User: The target is the Prs ADP-ribosylating antitoxin from Sphingobium sp.

Target sequence: MSELETGARKAQGKGTPPFAYKALYRASPVDRIGVIKKGVAASDLKRFIAALHVDQKVMFDALNLKTATVNKKAANNQPLSTEDSERVLGLAKLVGQLEDMVEESGETDGFDAPEWLSSWLRQPLPALGGVNPIDLLDTMEGQAVVSRALAQIQSGAFA

Starting minibinder: MSKEEKEKKALKEFKEGARIVHKKLFIEHLKGDPSEEDKFWIELAEEIIKLIEEHPNLPKEFAEELKKKLEEALKKGDTQKIIEILDELKKL

Every structure and binding effect discussed here is a computational prediction, not a measurement.

The first step is H29L/W41L/L86S. Binder His29 rests on target Trp116, Trp41 lies against target Gln152 and Ile153, and Leu86 grazes target Gly156 and Ala157. Would you rate this as positive, negative or null for affinity?

Reply: Strongly negative, the predictions say, so the starting design remains our template. Ser86 hydrogen-bonds to the target backbone at Gly156, Ala157 and Phe158, but Leu29 hardly reaches the target, and Leu41 trades the old contacts for target Pro126. Losing the aromatic rings may outweigh the new bonds.

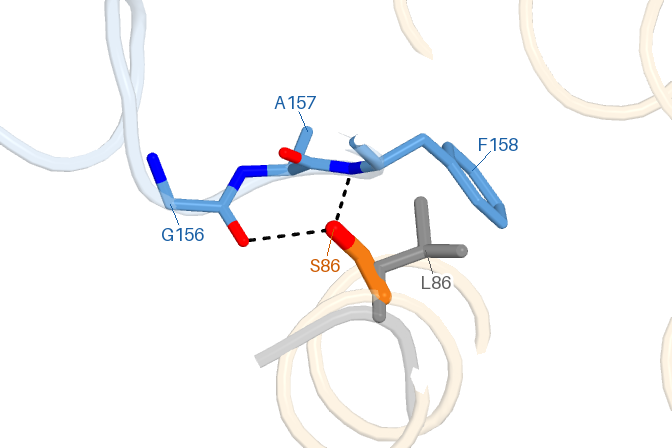
L86S near target Gly156, Ala157 and Phe158, with the old side chain gray, the new one orange and target residues blue. Only one of the repeated predictions is pictured each time, with dashes for its possible hydrogen bonds; the discussion ignores those that don't recur across predictions.

User: Binder Ile27 touches target Ser105 and Glu107, His29 meets target Trp116, and Asp38 skims target Pro126. Weaker or stronger: the binder with I27K/H29F/D38P?

Reply: Stronger, as modelled, and this becomes the template. Lys27 adds a hydrogen bond to the backbone of target Ser105, Phe29 spans target Trp116 and Ile153, and Pro38 settles against target Pro126. Better coverage of these nonpolar residues plausibly helps, though no single change can be credited.

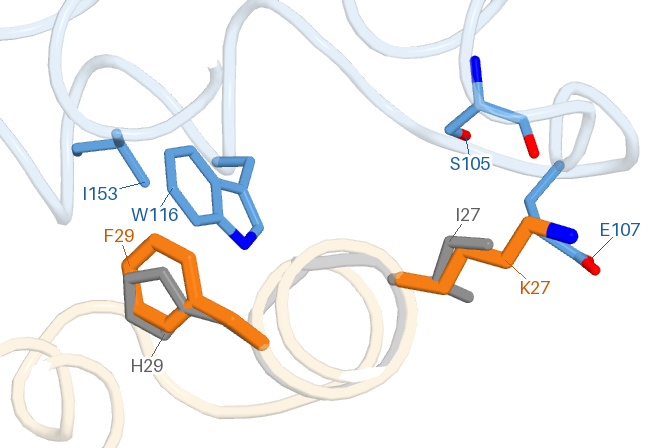
I27K and H29F beside target Ser105, Glu107, Trp116 and Ile153.

User: Binder Val21 has no lasting target contact, Phe26 presses on target Met101, Ser105, Ile153 and Gln154, and Asp87 just reaches target Gln152. If we introduce V21A/F26L/D87E, should we expect improvement?

Reply: Yes, improvement is expected, and the template takes all three. The longer Glu87 lies against target Gln152. Leu26 makes only light contact, while its helix 1 neighbour Leu30 gains target Met101. Perhaps a smaller residue at 26 lets the helix seat better.

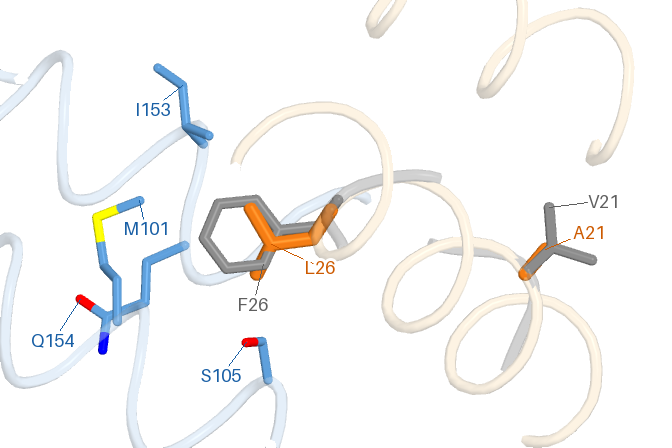
F26L and V21A with target Met101, Ser105, Ile153 and Gln154.

User: In the binder's first loop, Pro34 nestles against target Trp116, Ser119 and Trp120, and Ser35 against target Gln123. Gln80, in helix 4, hydrogen-bonds to the backbone of target Ala127. Is binding lower or higher after P34L/S35T/Q80A?

Reply: Much lower, by prediction, so the template stays. Leu34 gains a backbone bond to target Gln123 but loses target Ser119 and Trp120, while Thr35 and Ala80 make only glancing contact. The backbones of binder Leu30 and Gly32 also stop bonding to target Trp116, suggesting that the rigid proline holds this turn in shape.

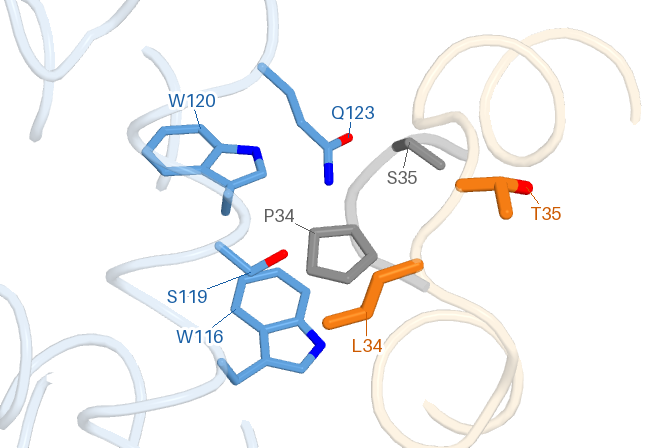
P34L and S35T beside target Trp116, Ser119, Trp120 and Gln123.

User: Binder Leu26 brushes target Met101, Ile153 and Gln154, Glu87 contacts target Gln152, and Leu92 has no steady partner. How does L26F/E87D/L92Q affect the thermodynamic favourability of binding?

Reply: It is predicted to go down, and the template is unchanged. Phe26 regains its broad contact and Asp87 hydrogen-bonds to target Gln152, while Gln92 stays free. These contacts don't explain the decline, although two of the changes undo part of an earlier gain.

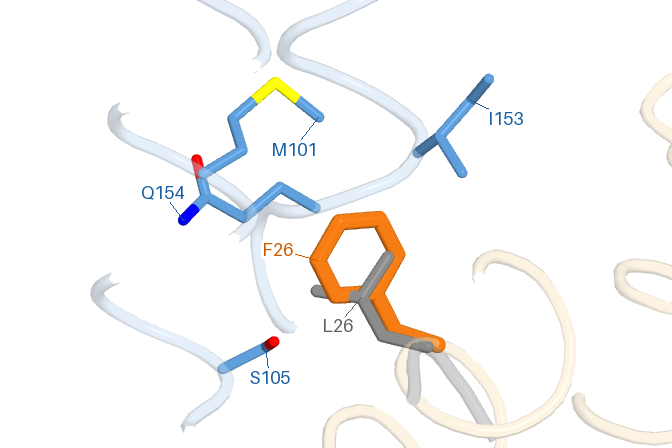
L26F among target Met101, Ser105, Ile153 and Gln154.

User: Binder Lys27 and Lys31 touch target Glu107, and Phe40 touches target Ile153. Lys90 runs along the target's tail from Ser155 to Phe158, hydrogen-bonding to Ser155 and Gly156. Does K27Y/K31Y/F40L/K90Y improve binding?

Reply: No, computed binding is worse, so the template stands. Tyr27 and Tyr31 still meet target Glu107, with Tyr31 bonding to its backbone. However, Leu40 scarcely reaches target Ile153, Tyr90 lacks the lysine's hydrogen bonds, and helix 1 loses contacts with target Phe158. Any of these losses could contribute.

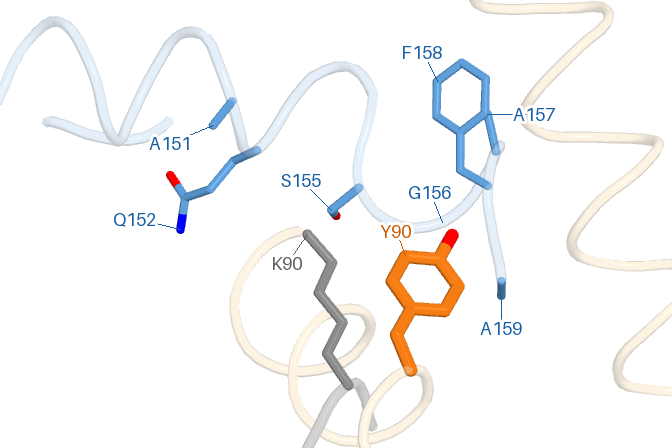
K90Y beside target Gln152 and Ser155 through Ala159.

User: Binder Leu30 sits against target Met101, Val102 and Trp116, Trp41 against target Gln152 and Ile153, and Leu89 against target Phe158. Rate L30M/W41N/L89M as positive, negative or null for affinity.

Reply: Negative, with a large predicted drop, so none is kept. Met30 reaches target Leu98 and Met89 adds target Ala157, but Asn41 has no stable target contact. Both steps that replace Trp41 fare very badly, which suggests its broad ring matters, though neither isolates it.

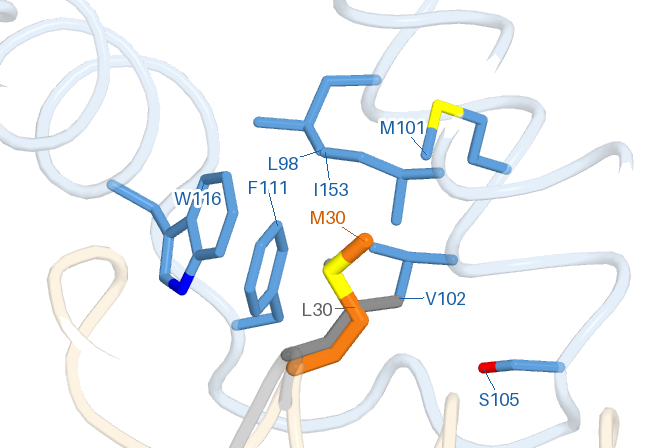
L30M among target Leu98, Met101, Val102 and Trp116.

User: Binder Leu26 lightly touches target Met101, Ile153 and Gln154, Glu46 has no regular target contact, and Gln80 bonds to target Ala127. Weaker or stronger with L26F/E46K/Q80A?

Reply: Weaker, in the prediction, and the template holds. Phe26 again makes fuller contact, Lys46 stays off the target, and Ala80 loses the hydrogen bond. Binder His22 again loses its bonds to the backbone of target Gln154 and Gly156, so the nearby ring may be disturbing the fit.

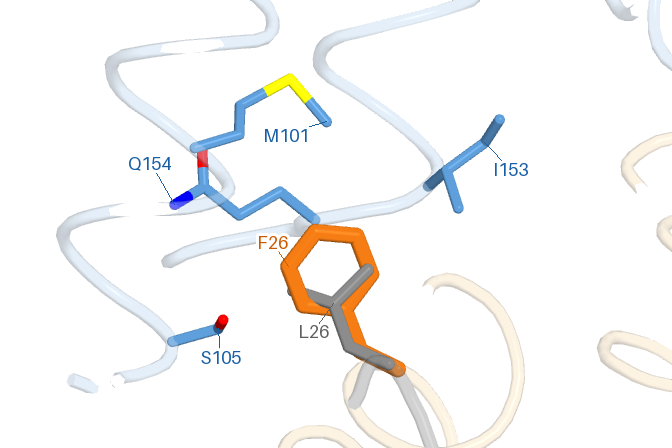
L26F with target Met101, Ser105, Ile153 and Gln154.

User: Binder Lys15 leans on target Phe158, Ser35 on target Gln123, and Gln80 on target Ala127. Should we expect K15Y/S35N/Q80L to improve the binder?

Reply: No, expect no meaningful difference, and the template stays. Tyr15 extends to target Ala159, Asn35 keeps target Gln123, and Leu80 covers target Pro126 and Ala127 without a hydrogen bond. Added nonpolar contact may roughly offset lost polar bonds.

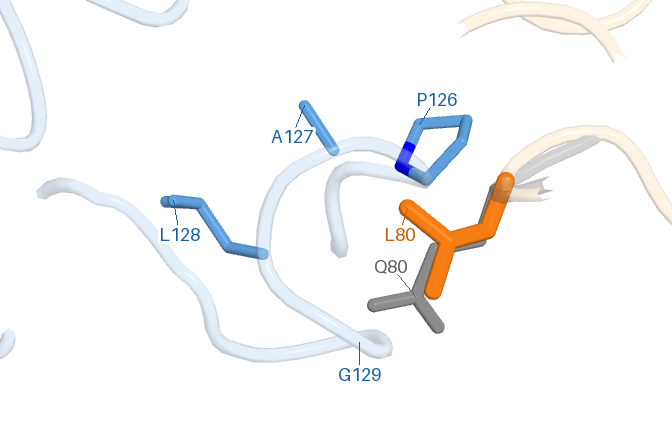
Q80L beside target Pro126, Ala127, Leu128 and Gly129.

User: Binder Lys15 and Lys90 contact the target's tail, Leu30 meets target Met101, Val102 and Trp116, and Gln80 meets target Ala127. Is binding lower or higher after K15Y/L30W/Q80W/K90Y?

Reply: Neither; it is modelled as essentially the same, so these are not carried forward. Trp30 adds target Leu98 and a hydrogen bond to target Ser105, and Trp80 bonds to the backbone of target Pro126 and Ala127. Tyr15 leaves the interface and Tyr90 forms no hydrogen bond with the target, so losses at the tail may cancel the gains.

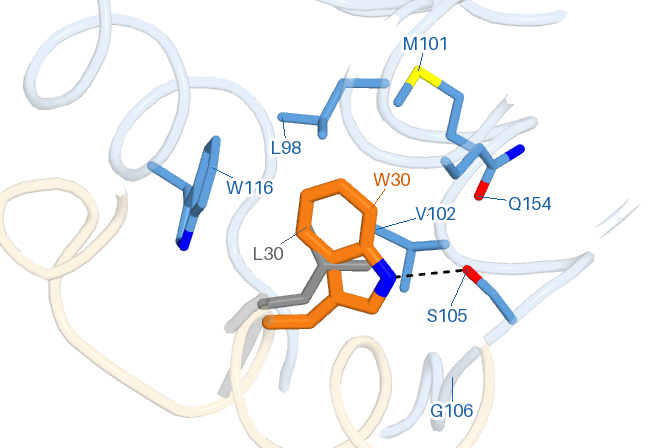
L30W among target Leu98, Met101, Val102, Ser105 and Trp116.

User: Binder Phe29 bridges target Trp116 and Ile153, while Lys15, Leu30 and Gln80 have the contacts just described. What does K15I/F29L/L30I/Q80E do to the favourability of binding?

Reply: It is predicted to be about unaffected, and the template remains. Ile15 keeps target Phe158, Leu29 keeps target Trp116, Ile30 meets target Val102 and Phe111, and Glu80 touches target Ala127. These nonpolar swaps seem tolerated, which also makes Leu29 a less likely cause of the first step's decline.

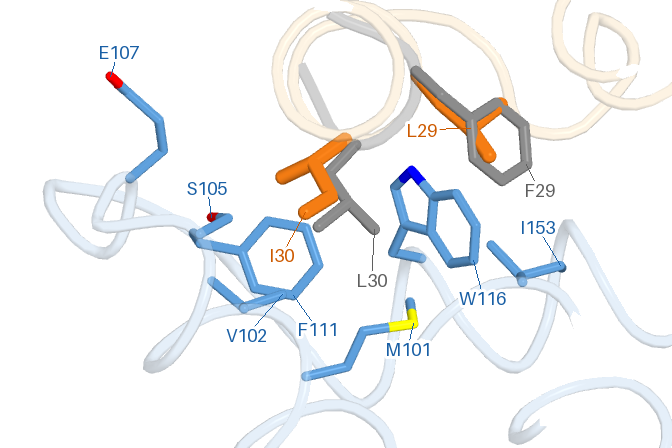
L30I and F29L near target Val102, Phe111, Trp116 and Ile153.

User: Binder Glu65 has no steady target partner, Thr79 rests on target Pro126, and Gln80 bonds to target Ala127. Does E65D/T79V/Q80A improve binding?

Reply: No, the computed effect is roughly neutral, leaving the template as it is. Asp65 stays off the interface, the similarly shaped Val79 keeps target Pro126, and Ala80 only grazes that proline. The hydrogen bond from Gln80 appears dispensable, so the earlier declines involving Q80A probably come from its companions.

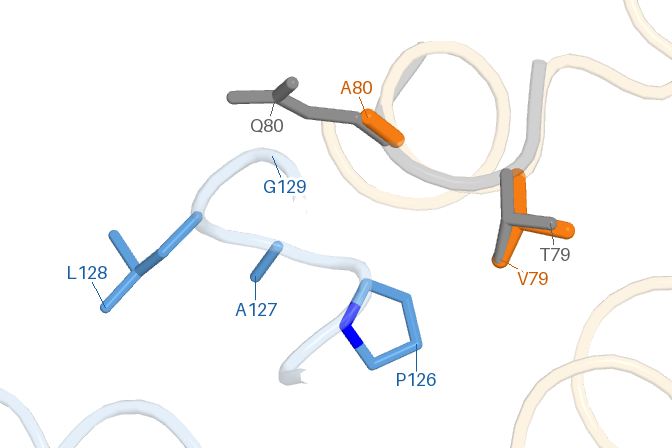
Q80A and T79V beside target Pro126 and Ala127.

User: Binder Pro38 touches target Pro126, Glu87 touches target Gln152, and Lys90 bonds to target Ser155 and Gly156. Is P38M/E87Q/K90V positive, negative or null for affinity?

Reply: Negative, according to the prediction, so we keep the template. Gln87 hydrogen-bonds to target Gln152, Ser155 and Gly156, and Val90 pairs backbone to backbone with target Ala157. But the lysine's bonds are gone, Met38 only skims target Pro126, and binder Gln80 lets go of target Ala127. Together those losses may outweigh the new bonds.

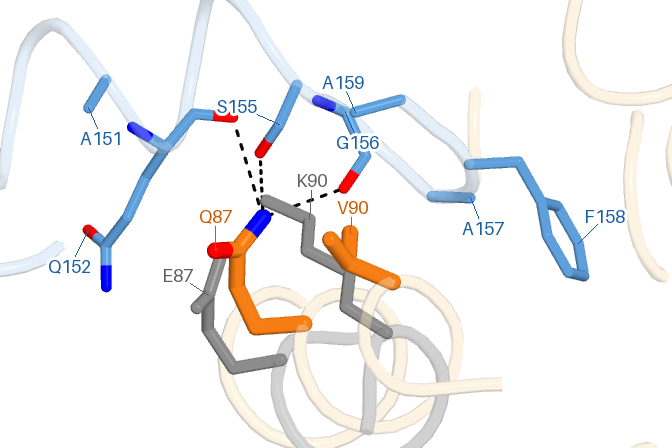
K90V and E87Q near target Gln152, Ser155, Gly156 and Ala157.

User: Binder Leu11 and Glu61 make no lasting target contact, Gln80 bonds to target Ala127, and Leu86 lies against target Ala157. Weaker or stronger with L11F/E61D/Q80A/L86Y?

Reply: Stronger, as predicted by the modelling, and this is the new template. Tyr86 covers target Gly156 and Ala157 and hydrogen-bonds to the latter's backbone. Phe11 and Asp61 stay off the target, and Ala80 hardly meets it. Tyrosine is the likeliest contributor, since its ring and hydroxyl suit an exposed stretch of backbone, but it is not tested alone.

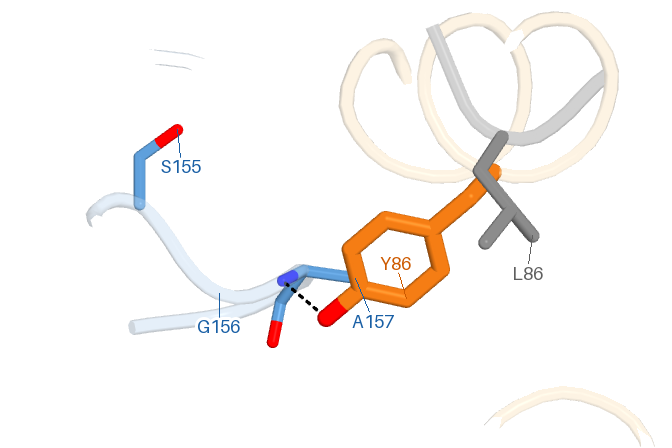
L86Y beside target Ser155, Gly156 and Ala157.

User: Binder Phe29 contacts target Trp116 and Ile153, Lys31 forms a salt bridge with target Glu107, and Glu87 touches target Gln152. If we introduce F29T/K31N/E87L, should the binder improve?

Reply: No, expect a steep decline; the template stays. Leu87 keeps target Gln152, but Thr29 only brushes target Trp116, Asn31 loses target Glu107, and binder Glu37 no longer bonds to target Trp120. The shorter side chains at 29 and 31 probably cost both nonpolar cover and charge pairing.

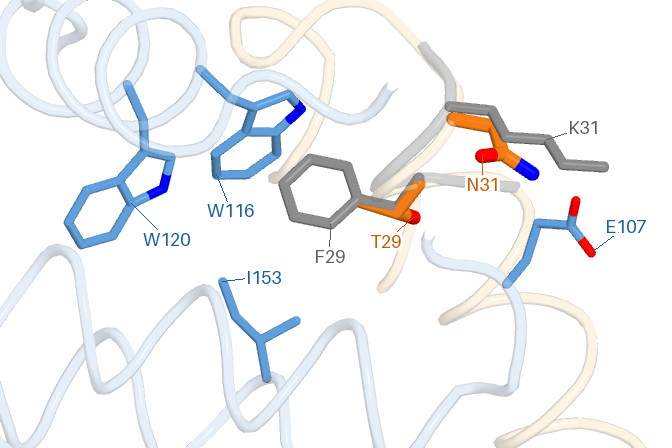
F29T and K31N near target Glu107, Trp116, Trp120 and Ile153.

User: Binder Leu26 now rests on target Ser105, while Lys9, Ala21 and Asp61 have no steady target contact. Is binding lower or higher after K9E/A21V/L26F/D61E?

Reply: Lower, by prediction, so these are dropped. Of the new residues, only Phe26 engages the target, at Met101, Ser105, Ile153 and Gln154, while binder Leu30 loses target Met101. Every step restoring Phe26 declines, each with different companions, suggesting that the ring fits less well despite touching more.

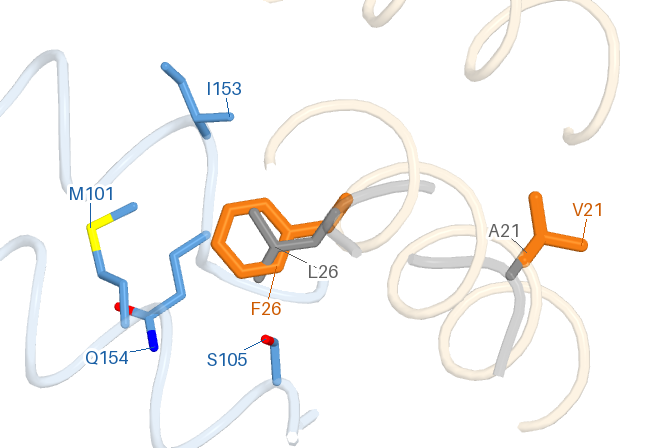
L26F and A21V with target Met101, Ser105, Ile153 and Gln154.

User: Which design is best overall?

Reply: The current template, carrying L11F/V21A/F26L/I27K/H29F/D38P/E61D/Q80A/L86Y/D87E. It is predicted to bind far better than the starting design, with a confidently modelled interface.

Final sequence: MSKEEKEKKAFKEFKEGARIAHKKLLKEFLKGDPSEEPKFWIELAEEIIKLIEEHPNLPKDFAEELKKKLEEALKKGDTAKIIEIYEELKKL

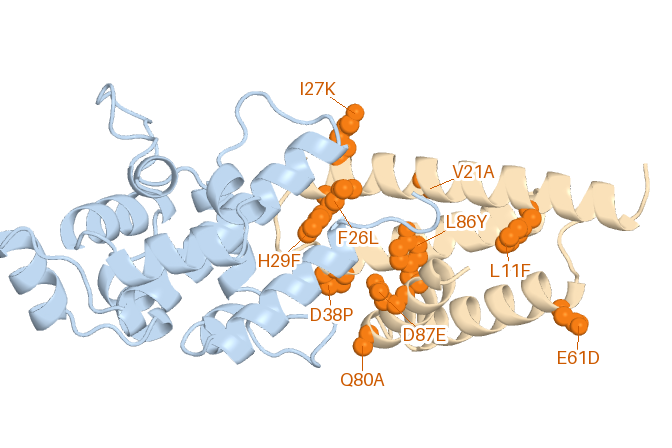
The whole final complex, with the target pale blue, the binder pale orange and side chains that differ from the start as orange spheres.

User: What does this target want from a binder?

Reply: The changes come in groups, so individual roles are inferred. The predictions favor nonpolar cover over target Met101, Val102, Trp116 and Ile153, supplied by binder Phe29, Leu30, Phe40 and Trp41. Position 30 seems to accept other large nonpolar residues, while 26 does better with leucine than phenylalanine.

Around that core, they favor binder Pro34 shaping the turn against target Trp116, Lys31 pairing with target Glu107, and Glu37 bonding to target Trp120. Along the target's tail, they favor side chains that can hydrogen-bond to backbone, as binder His22, Tyr86 and Lys90 do, with binder Phe14, Ala18 and Leu89 around target Phe158. Binder position 80 tolerates many residues.

The predictions argue against shrinking Trp41, replacing Pro34, restoring Phe26, or putting short polar residues at both 29 and 31.